The target is a DUF1905 domain-containing protein from Pseudomonadota.

Target sequence: MTHPAPEHWAIDAGDADVALLDVPPAEARARRFEIDVRFVVRCPDRLAEAWHALTVELDGKRHWQRRIPTSNPGQTDSLDYHCRVEVPAGAPLRIRALAQAHGARRLQLRIDAEEA

Starting minibinder sequence: MNFRFKNEKVRFQGKIVTALEFLKEAFYSDLFDKIEDEKKYVLKRKLYRRLREADERGDREGFEIFLEAFAEFFEKVIKELQ

Backbone model:
Amino acid sequence: MTHPAPEHWAIDAGDADVALLDVPPAEARARRFEIDVRFVVRCPDRLAEAWHALTVELDGKRHWQRRIPTSNPGQTDSLDYHCRVEVPAGAPLRIRALAQAHGARRLQLRIDAEEA
Amino acid sequence: MNFRFKNEKVRFQGKIVTALEFLKEAFYSDLFDKIEDEKKYVLKRKLYRRLREADERGDREGFEIFLEAFAEFFEKVIKELQ
């Protein structure tokens, strides 16, 4: 019985404020995924009470959220979330990312799930 | 993690490892999930952002500087959790 190739799932939602990545079940094996969620904003030349926030939901497993002051005027700033998750045989994995920005413009919201 | 300079070397916990090896250990080991200090989280994020920016623009020297800074920061975080 051959070992299946490692999976890689991704979505680049561009400047949207929501990204949803649905990884279908694998019936015959448990899987471990390394998850990377990246939110990038464009900062104005003068920051005035700017902030950005990222929320990551794992279907039934993990909830993470951070809101931080936006820095790096005239350039970009970001929030990233990294985790490792075990997915049992026959189970899907749903990753949902929610991005908010105030006083800065959303540029990119991306999810990667790579089998370890 | 896909980095232009993934094979750059850094000292971490007394060993020389690649940037990729270090970053996978730093981000996927659960240690940062145990950090409740908002200032430490913000600093981790700023260091990672600088590292990615240097990589994206092809700035090897900047990448090396921020990689060393990030490795030193993470060693301090590990020591505080022990």

All structures and effects on binding described here are a prediction model's estimates, plausible but not measured.

## Mutant 1: R49L

The first swap replaces an arginine in binder helix 2 with leucine. The starting design has no reliable placement on the target, so R49 has no assignable partner. With R49L, predicted binding holds steady. The mutant's placement is also uncertain, so the result says little about what this position prefers. The starting design remains the parent sequence, the best so far and the basis for the next mutant.

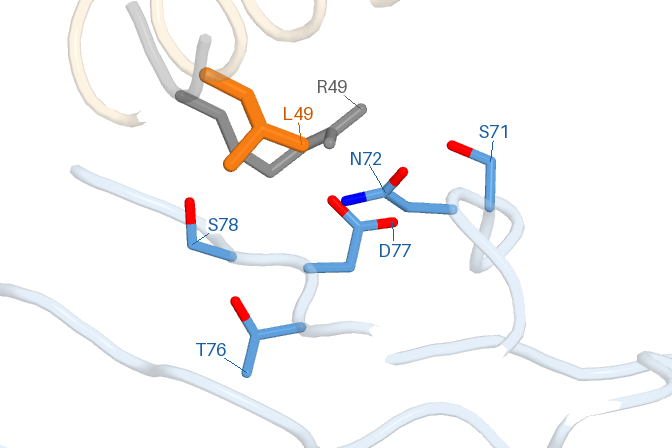
R49L, with the old side chain in gray, the new one in orange, and target residues including T76, D77 and S78 in blue. In every panel, a dashed line is a polar contact in that particular model; the text follows the consensus of the predictions, so the two can differ.

## Mutant 2: Y28L/D33W

Binder Y28, in helix 1, becomes leucine, and the loop residue D33 becomes a bulky tryptophan. Neither has defined contacts in the parent sequence. Owing to Y28L/D33W, the modelled complex weakens. No dependable pose emerges to explain why, and the effects of the two swaps cannot be separated. Both are dropped.

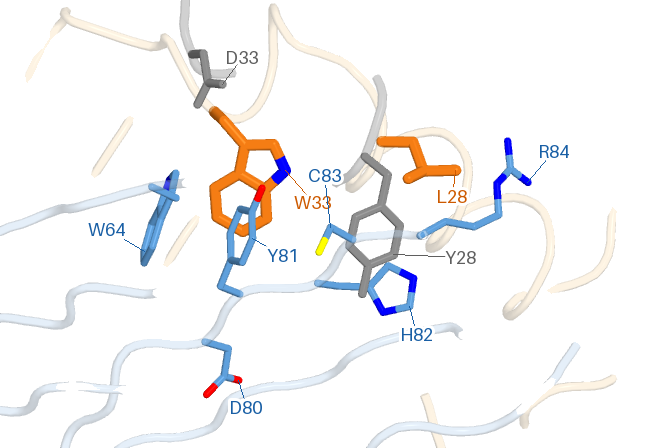
Y28L/D33W, with the old binder superposed on the new pose, near target W64 and D80 through R84.

## Mutant 3: Y28E

The same helix 1 tyrosine, still without a known partner, changes alone to glutamate. In the case of Y28E, predicted binding suffers. The binder again fails to settle on the target. Losing the aromatic ring or adding a negative charge could be responsible, and tyrosine is retained.

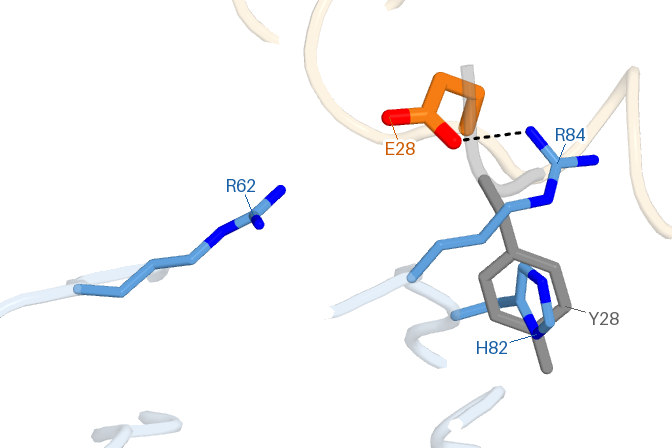
Y28E, with the old binder superposed on the new pose, near target R62, H82 and R84.

## Mutant 4: D30A/D33N

These swaps neutralize two aspartates in the binder loop between helices 1 and 2, whose contacts are unresolved. With D30A/D33N in place, the target is predicted to be engaged about as well as by the parent sequence. The pose stays uncertain, suggesting that the loop's negative charge is not the main obstacle. Neither swap is kept.

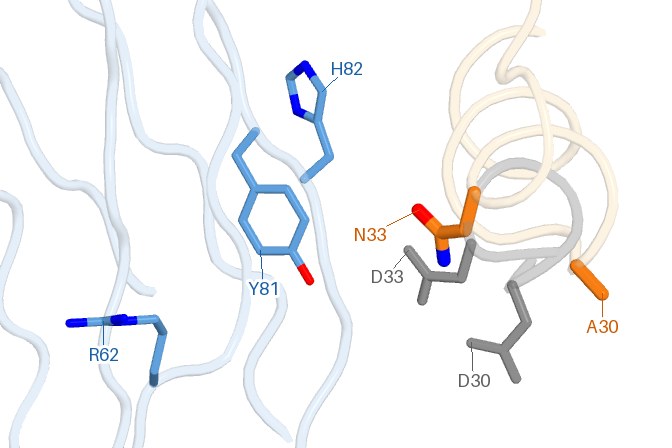
D30A/D33N, shown with target R62, Y81 and H82.

## Mutant 5: F27Y/D30K

Binder F27 in helix 1 gains a hydroxyl, and the charge of loop residue D30 is reversed. Neither original residue has a trustworthy position against the target. Upon F27Y/D30K, the complex is expected to form less readily. Without a credible docked structure, the cause cannot be traced to either swap, and the parent sequence stands.

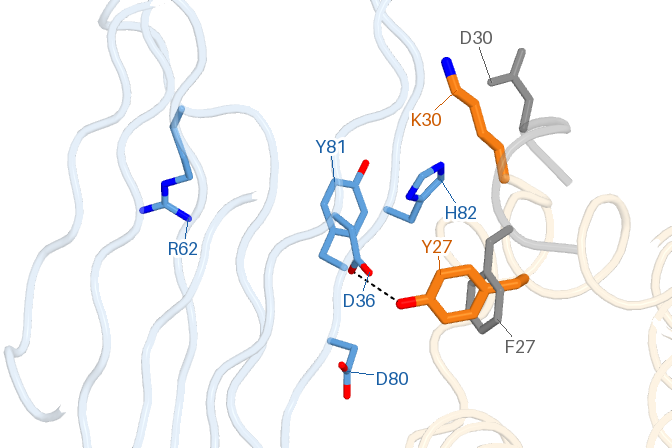
F27Y/D30K, shown with target D36, R62, D80, Y81 and H82.

## Mutant 6: R45Q

Binder R45, in helix 2 and likewise without assigned contacts, becomes the shorter, neutral glutamine. With R45Q, predicted binding improves greatly. The binder now adopts a well-defined pose, in which Q45 rests against target L79 and hydrogen bonds to the backbone of target D80. A neutral amide probably suits this close approach to the target's strand, where arginine would need more room and compensation for its charge. R45Q enters the parent sequence.

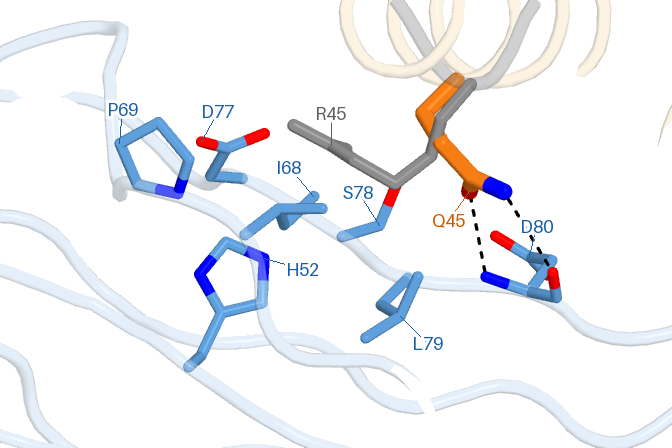
R45Q, shown with target residues including I68, P69, L79 and D80.

## Mutant 7: I35K

Lysine replaces binder I35, a loop residue whose backbone hydrogen bonds to target R66. Owing to I35K, the modelled complex weakens sharply. K35 only grazes R66. Binder Y41 gains contact with target W64, but binder E38 and V42 leave target P69, and binder M1 loses its backbone hydrogen bond to target E114. Such scattered changes suggest that the binder shifts, perhaps because a hydrophobic side chain is needed to set the loop's shape. The swap is discarded.

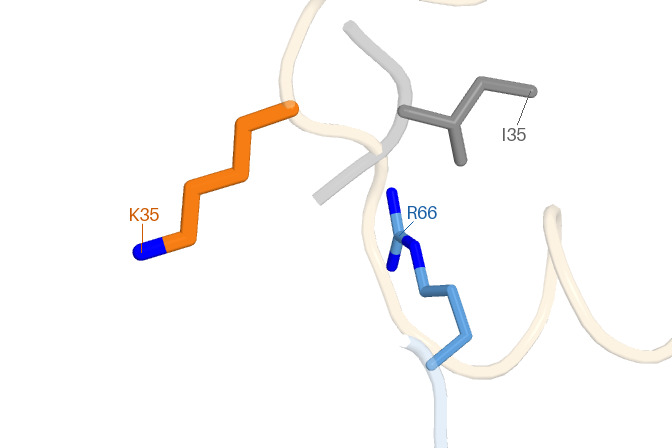
I35K beside target R66, with the old binder overlaid on the new pose.

## Mutant 8: I35R

Binder I35, with its backbone bond to target R66, next becomes arginine. As for I35R, predicted binding suffers severely. The backbone bond survives, and binder Y41 gains contacts with target W64 and the D80 backbone, yet the same contacts with target P69 and E114 disappear. Keeping the bond to R66 is therefore not sufficient. Loss of the isoleucine side chain likely matters, possibly aggravated by a positive charge near R66. Isoleucine stays.

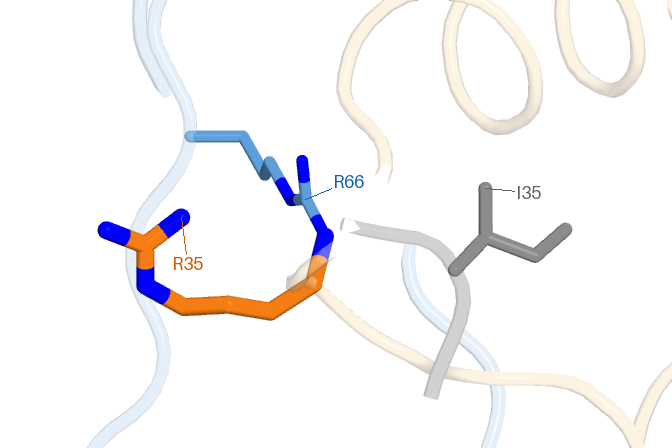
I35R beside target R66, with the old binder overlaid on the new pose.

## Mutant 9: F27L

Binder F27 in helix 1, which lies against target H82, is changed to leucine. With F27L in place, the target is predicted to be engaged far better than by the parent sequence. L27 still contacts H82, while binder D33 gains a hydrogen bond to target W64 and a backbone hydrogen bond to target R66. The smaller hydrophobic side chain may let the neighboring loop settle closer. This would also fit the decline with the larger tyrosine, although that swap came paired with D30K. F27L is carried forward with R45Q.

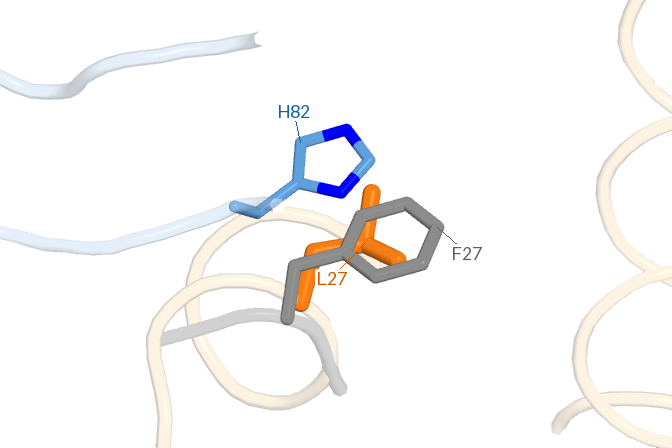
F27L, shown with target H82.

## Mutant 10: E56R

Binder E56 in helix 2 forms a salt bridge with target R38, and arginine reverses its charge. Upon E56R, the complex is expected to form about as readily as before. R56 has no persistent target contact, and binder Q45 loses its packing against target I68. The salt bridge apparently contributes little, as is common for ion pairs exposed to water. The parent sequence keeps E56.

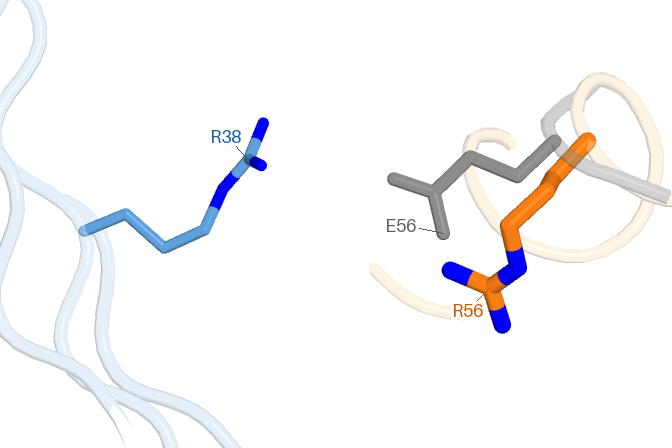
E56R, shown with target R38.

## Mutant 11: D30G/F74T

Binder loop residue D30 becomes glycine, and F74 in helix 3 becomes threonine. Neither original residue touches the target consistently. With D30G/F74T, predicted binding improves. The new residues also lack lasting target contacts. Elsewhere, binder K24 gains a backbone hydrogen bond to target R84 and binder Y48 a hydrogen bond to target H82, while binder Q45 parts from target I68. The benefit seems indirect, perhaps through a freer loop or altered helix packing, and neither swap can be credited alone. Both join the parent sequence.

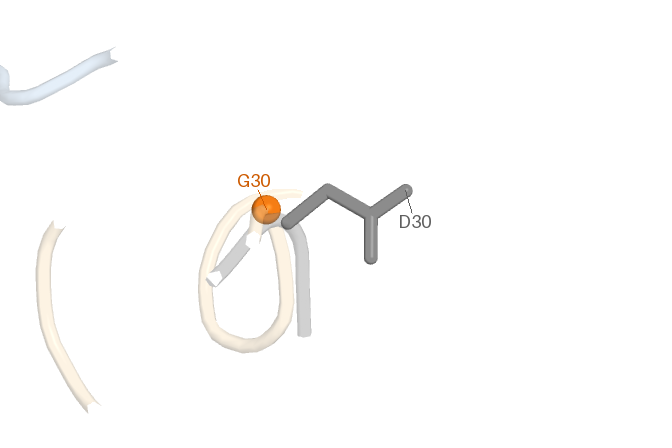
D30G, with no target residue near enough to be drawn.

## Mutant 12: Y28I

Isoleucine replaces binder Y28, which now lies across target E34, D36, H82, C83 and R84 and hydrogen bonds to D36. Owing to Y28I, the modelled complex weakens. I28 no longer reaches D36, and the backbone hydrogen bonds of binder K24 to target R84 and binder D33 to target R66 are lost. A branched aliphatic side chain probably covers these strands less well than a flat ring, in line with the earlier leucine and glutamate mutants. Y28 is retained.

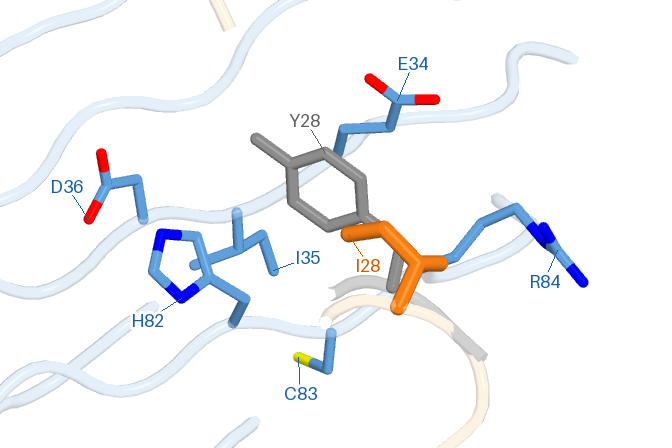
Y28I, shown with target E34 through D36 and H82 through R84.

## Mutant 13: R52W

Binder R52 in helix 2 becomes tryptophan. The arginine forms a salt bridge with target D80 and a hydrogen bond with target S78, but also sits against the like-charged target R38. In the case of R52W, predicted binding is essentially unaffected. W52 leans on target R38 and V40, and binder Q45 regains target I68. Added packing and relief of repulsion may offset the lost polar bonds. The swap is not adopted.

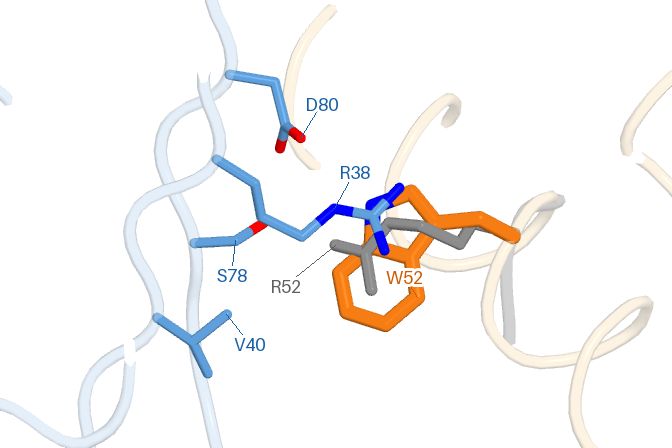
R52W, shown with target R38, V40, S78 and D80.

## Mutant 14: I35D/R52W

This mutant again replaces binder R52, the partner of target R38, S78 and D80, and puts aspartate at binder I35, whose backbone bonds to target R66. With I35D/R52W in place, the target is predicted to be engaged less well than by the parent sequence. D35 scarcely meets R66, and W52 contacts only R38. Binder Y41 and Q45 gain contacts along target S78 to D80, but binder K24 and D33 lose their backbone hydrogen bonds.

Because R52W alone is neutral, I35D is the likely cause. Charges of both signs fare poorly at position 35, which points to a need for the hydrophobic side chain. Neither swap is kept.

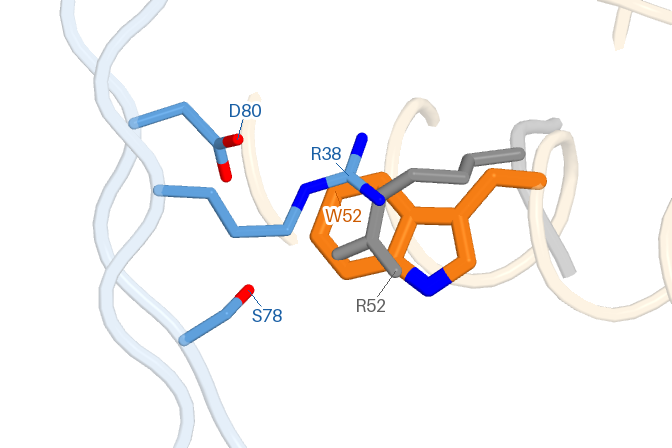
The R52W swap of this mutant, shown with target R38, S78 and D80.

## Mutant 15: K24R

Arginine replaces binder K24 in helix 1, which forms a salt bridge with target E34 and a backbone hydrogen bond to target R84. Upon K24R, the complex is expected to form about as readily as before. R24 reproduces both interactions, and binder Q45 picks up target I68. Either positive side chain appears to suit the acidic partner, and lysine remains.

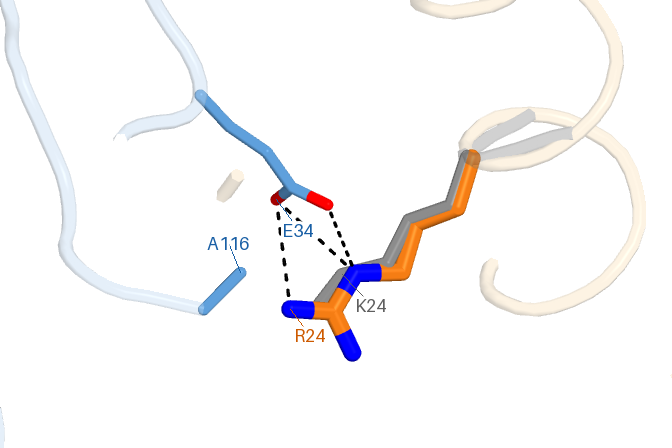
K24R, shown with target E34 and A116.

## Mutant 16: Y28F

This swap removes the hydroxyl of binder Y28, which hydrogen bonds to target D36. With Y28F, predicted binding holds steady. F28 loses D36 but still covers target E34, H82, C83 and R84. Isoleucine touches those same residues and does worse, so the ring's shape probably matters more than the hydrogen bond. The parent sequence is unchanged.

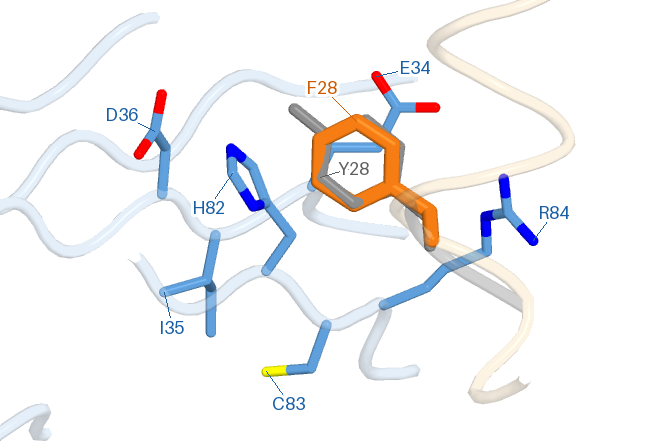
Y28F, shown with target E34 through D36 and H82 through R84.

## Mutant 17: E38G

Binder E38 in helix 2, which rests on target P69, is reduced to glycine. After E38G, the modelled complex stays about as stable as before. G38 makes no regular target contact, while binder D33 gains packing against target Y81. The glutamate's contact seems dispensable, so its loss alone is unlikely to explain the I35K and I35R results. E38G is not carried forward.

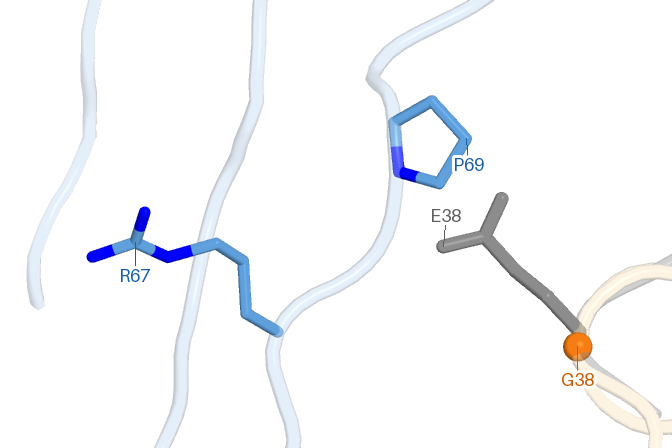
E38G, shown with target R67 and P69.

## Mutant 18: R49P

Proline replaces binder R49 in helix 2, which now lies against target D77 and forms a salt bridge with it. As for R49P, predicted binding suffers heavily. The binder can no longer be placed reliably. Proline lacks the backbone amide hydrogen that a helix needs, so it probably distorts the segment carrying binder Q45, Y48 and R52. The earlier neutral result with leucine is a weak comparison, since that background had no settled pose to lose. Arginine stays.

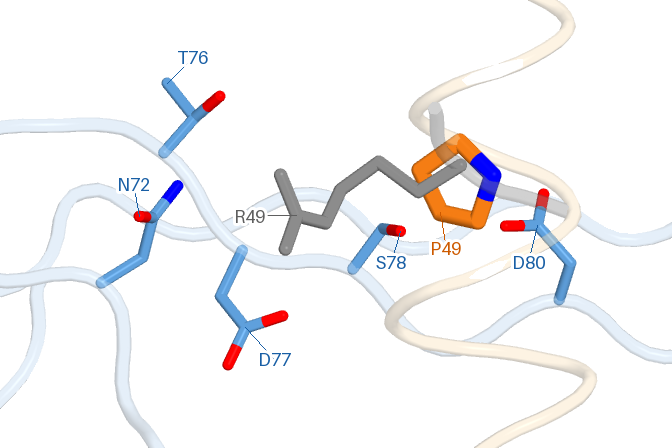
R49P, with the mutant superposed on the earlier design's pose, near target N72, T76, D77, S78 and D80.

## Mutant 19: E53L

Binder E53 in helix 2, which only brushes target T76, becomes leucine. With E53L in place, the target is predicted to be engaged about as well as by the parent sequence. L53 finds no stable partner. Binder R49 trades its salt bridge with target D77 for hydrogen bonds to target T76 and its backbone. The exchange has no evident cost, supporting the idea that proline at position 49 acts mainly on the helix. E53L is not adopted.

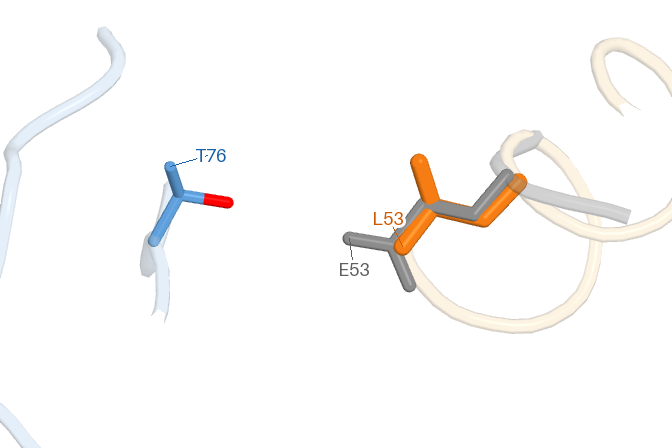
E53L, shown with target T76.

## Final design and target preferences

The best design is mutant 11, which carries F27L/D30G/R45Q/F74T. It is predicted to bind far better than the starting design, through a confidently modelled interface.

Final sequence: MNFRFKNEKVRFQGKIVTALEFLKEALYSGLFDKIEDEKKYVLKQKLYRRLREADERGDREGFEIFLEAFAEFTEKVIKELQ

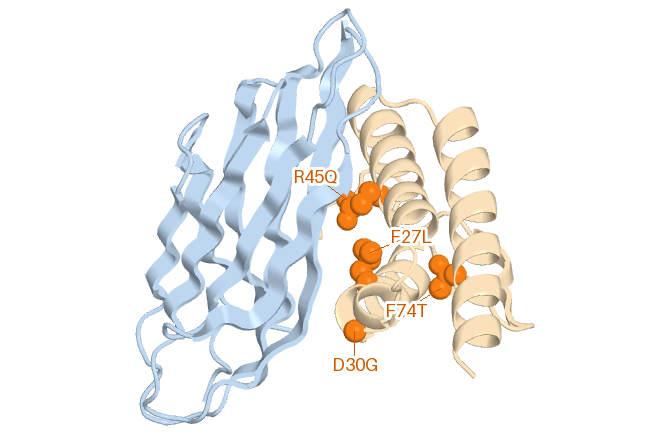
The whole final complex, with the target in pale blue, the binder in pale orange, and side chains that differ from the start as orange spheres.

The predictions favor a binder that lays two helices and their connecting loop across the target's strands. On binder helix 1, they favor leucine over phenylalanine at position 27, against target H82, and an aromatic ring at 28, over target E34 and H82 to R84. Lysine or arginine serves at 24, opposite target E34. In the loop, binder positions 33 and 35 make backbone hydrogen bonds to target R66, and hydrophobic isoleucine is preferred at 35. Glycine at 30 and threonine at 74 are supported only as a pair.

On binder helix 2, the clearest preference is for neutral glutamine at 45, beside target L79 and the D80 backbone. Binder Y41 and V42 cover target I68 and its neighbors, and binder Y48 meets target D80 and H82, although these positions are untested. Binder positions 38, 52, 53 and 56 each tolerate the swap tried. The predictions argue against arginine at 45, a charge at 35, a nonaromatic residue at 28, and proline within helix 2 at 49.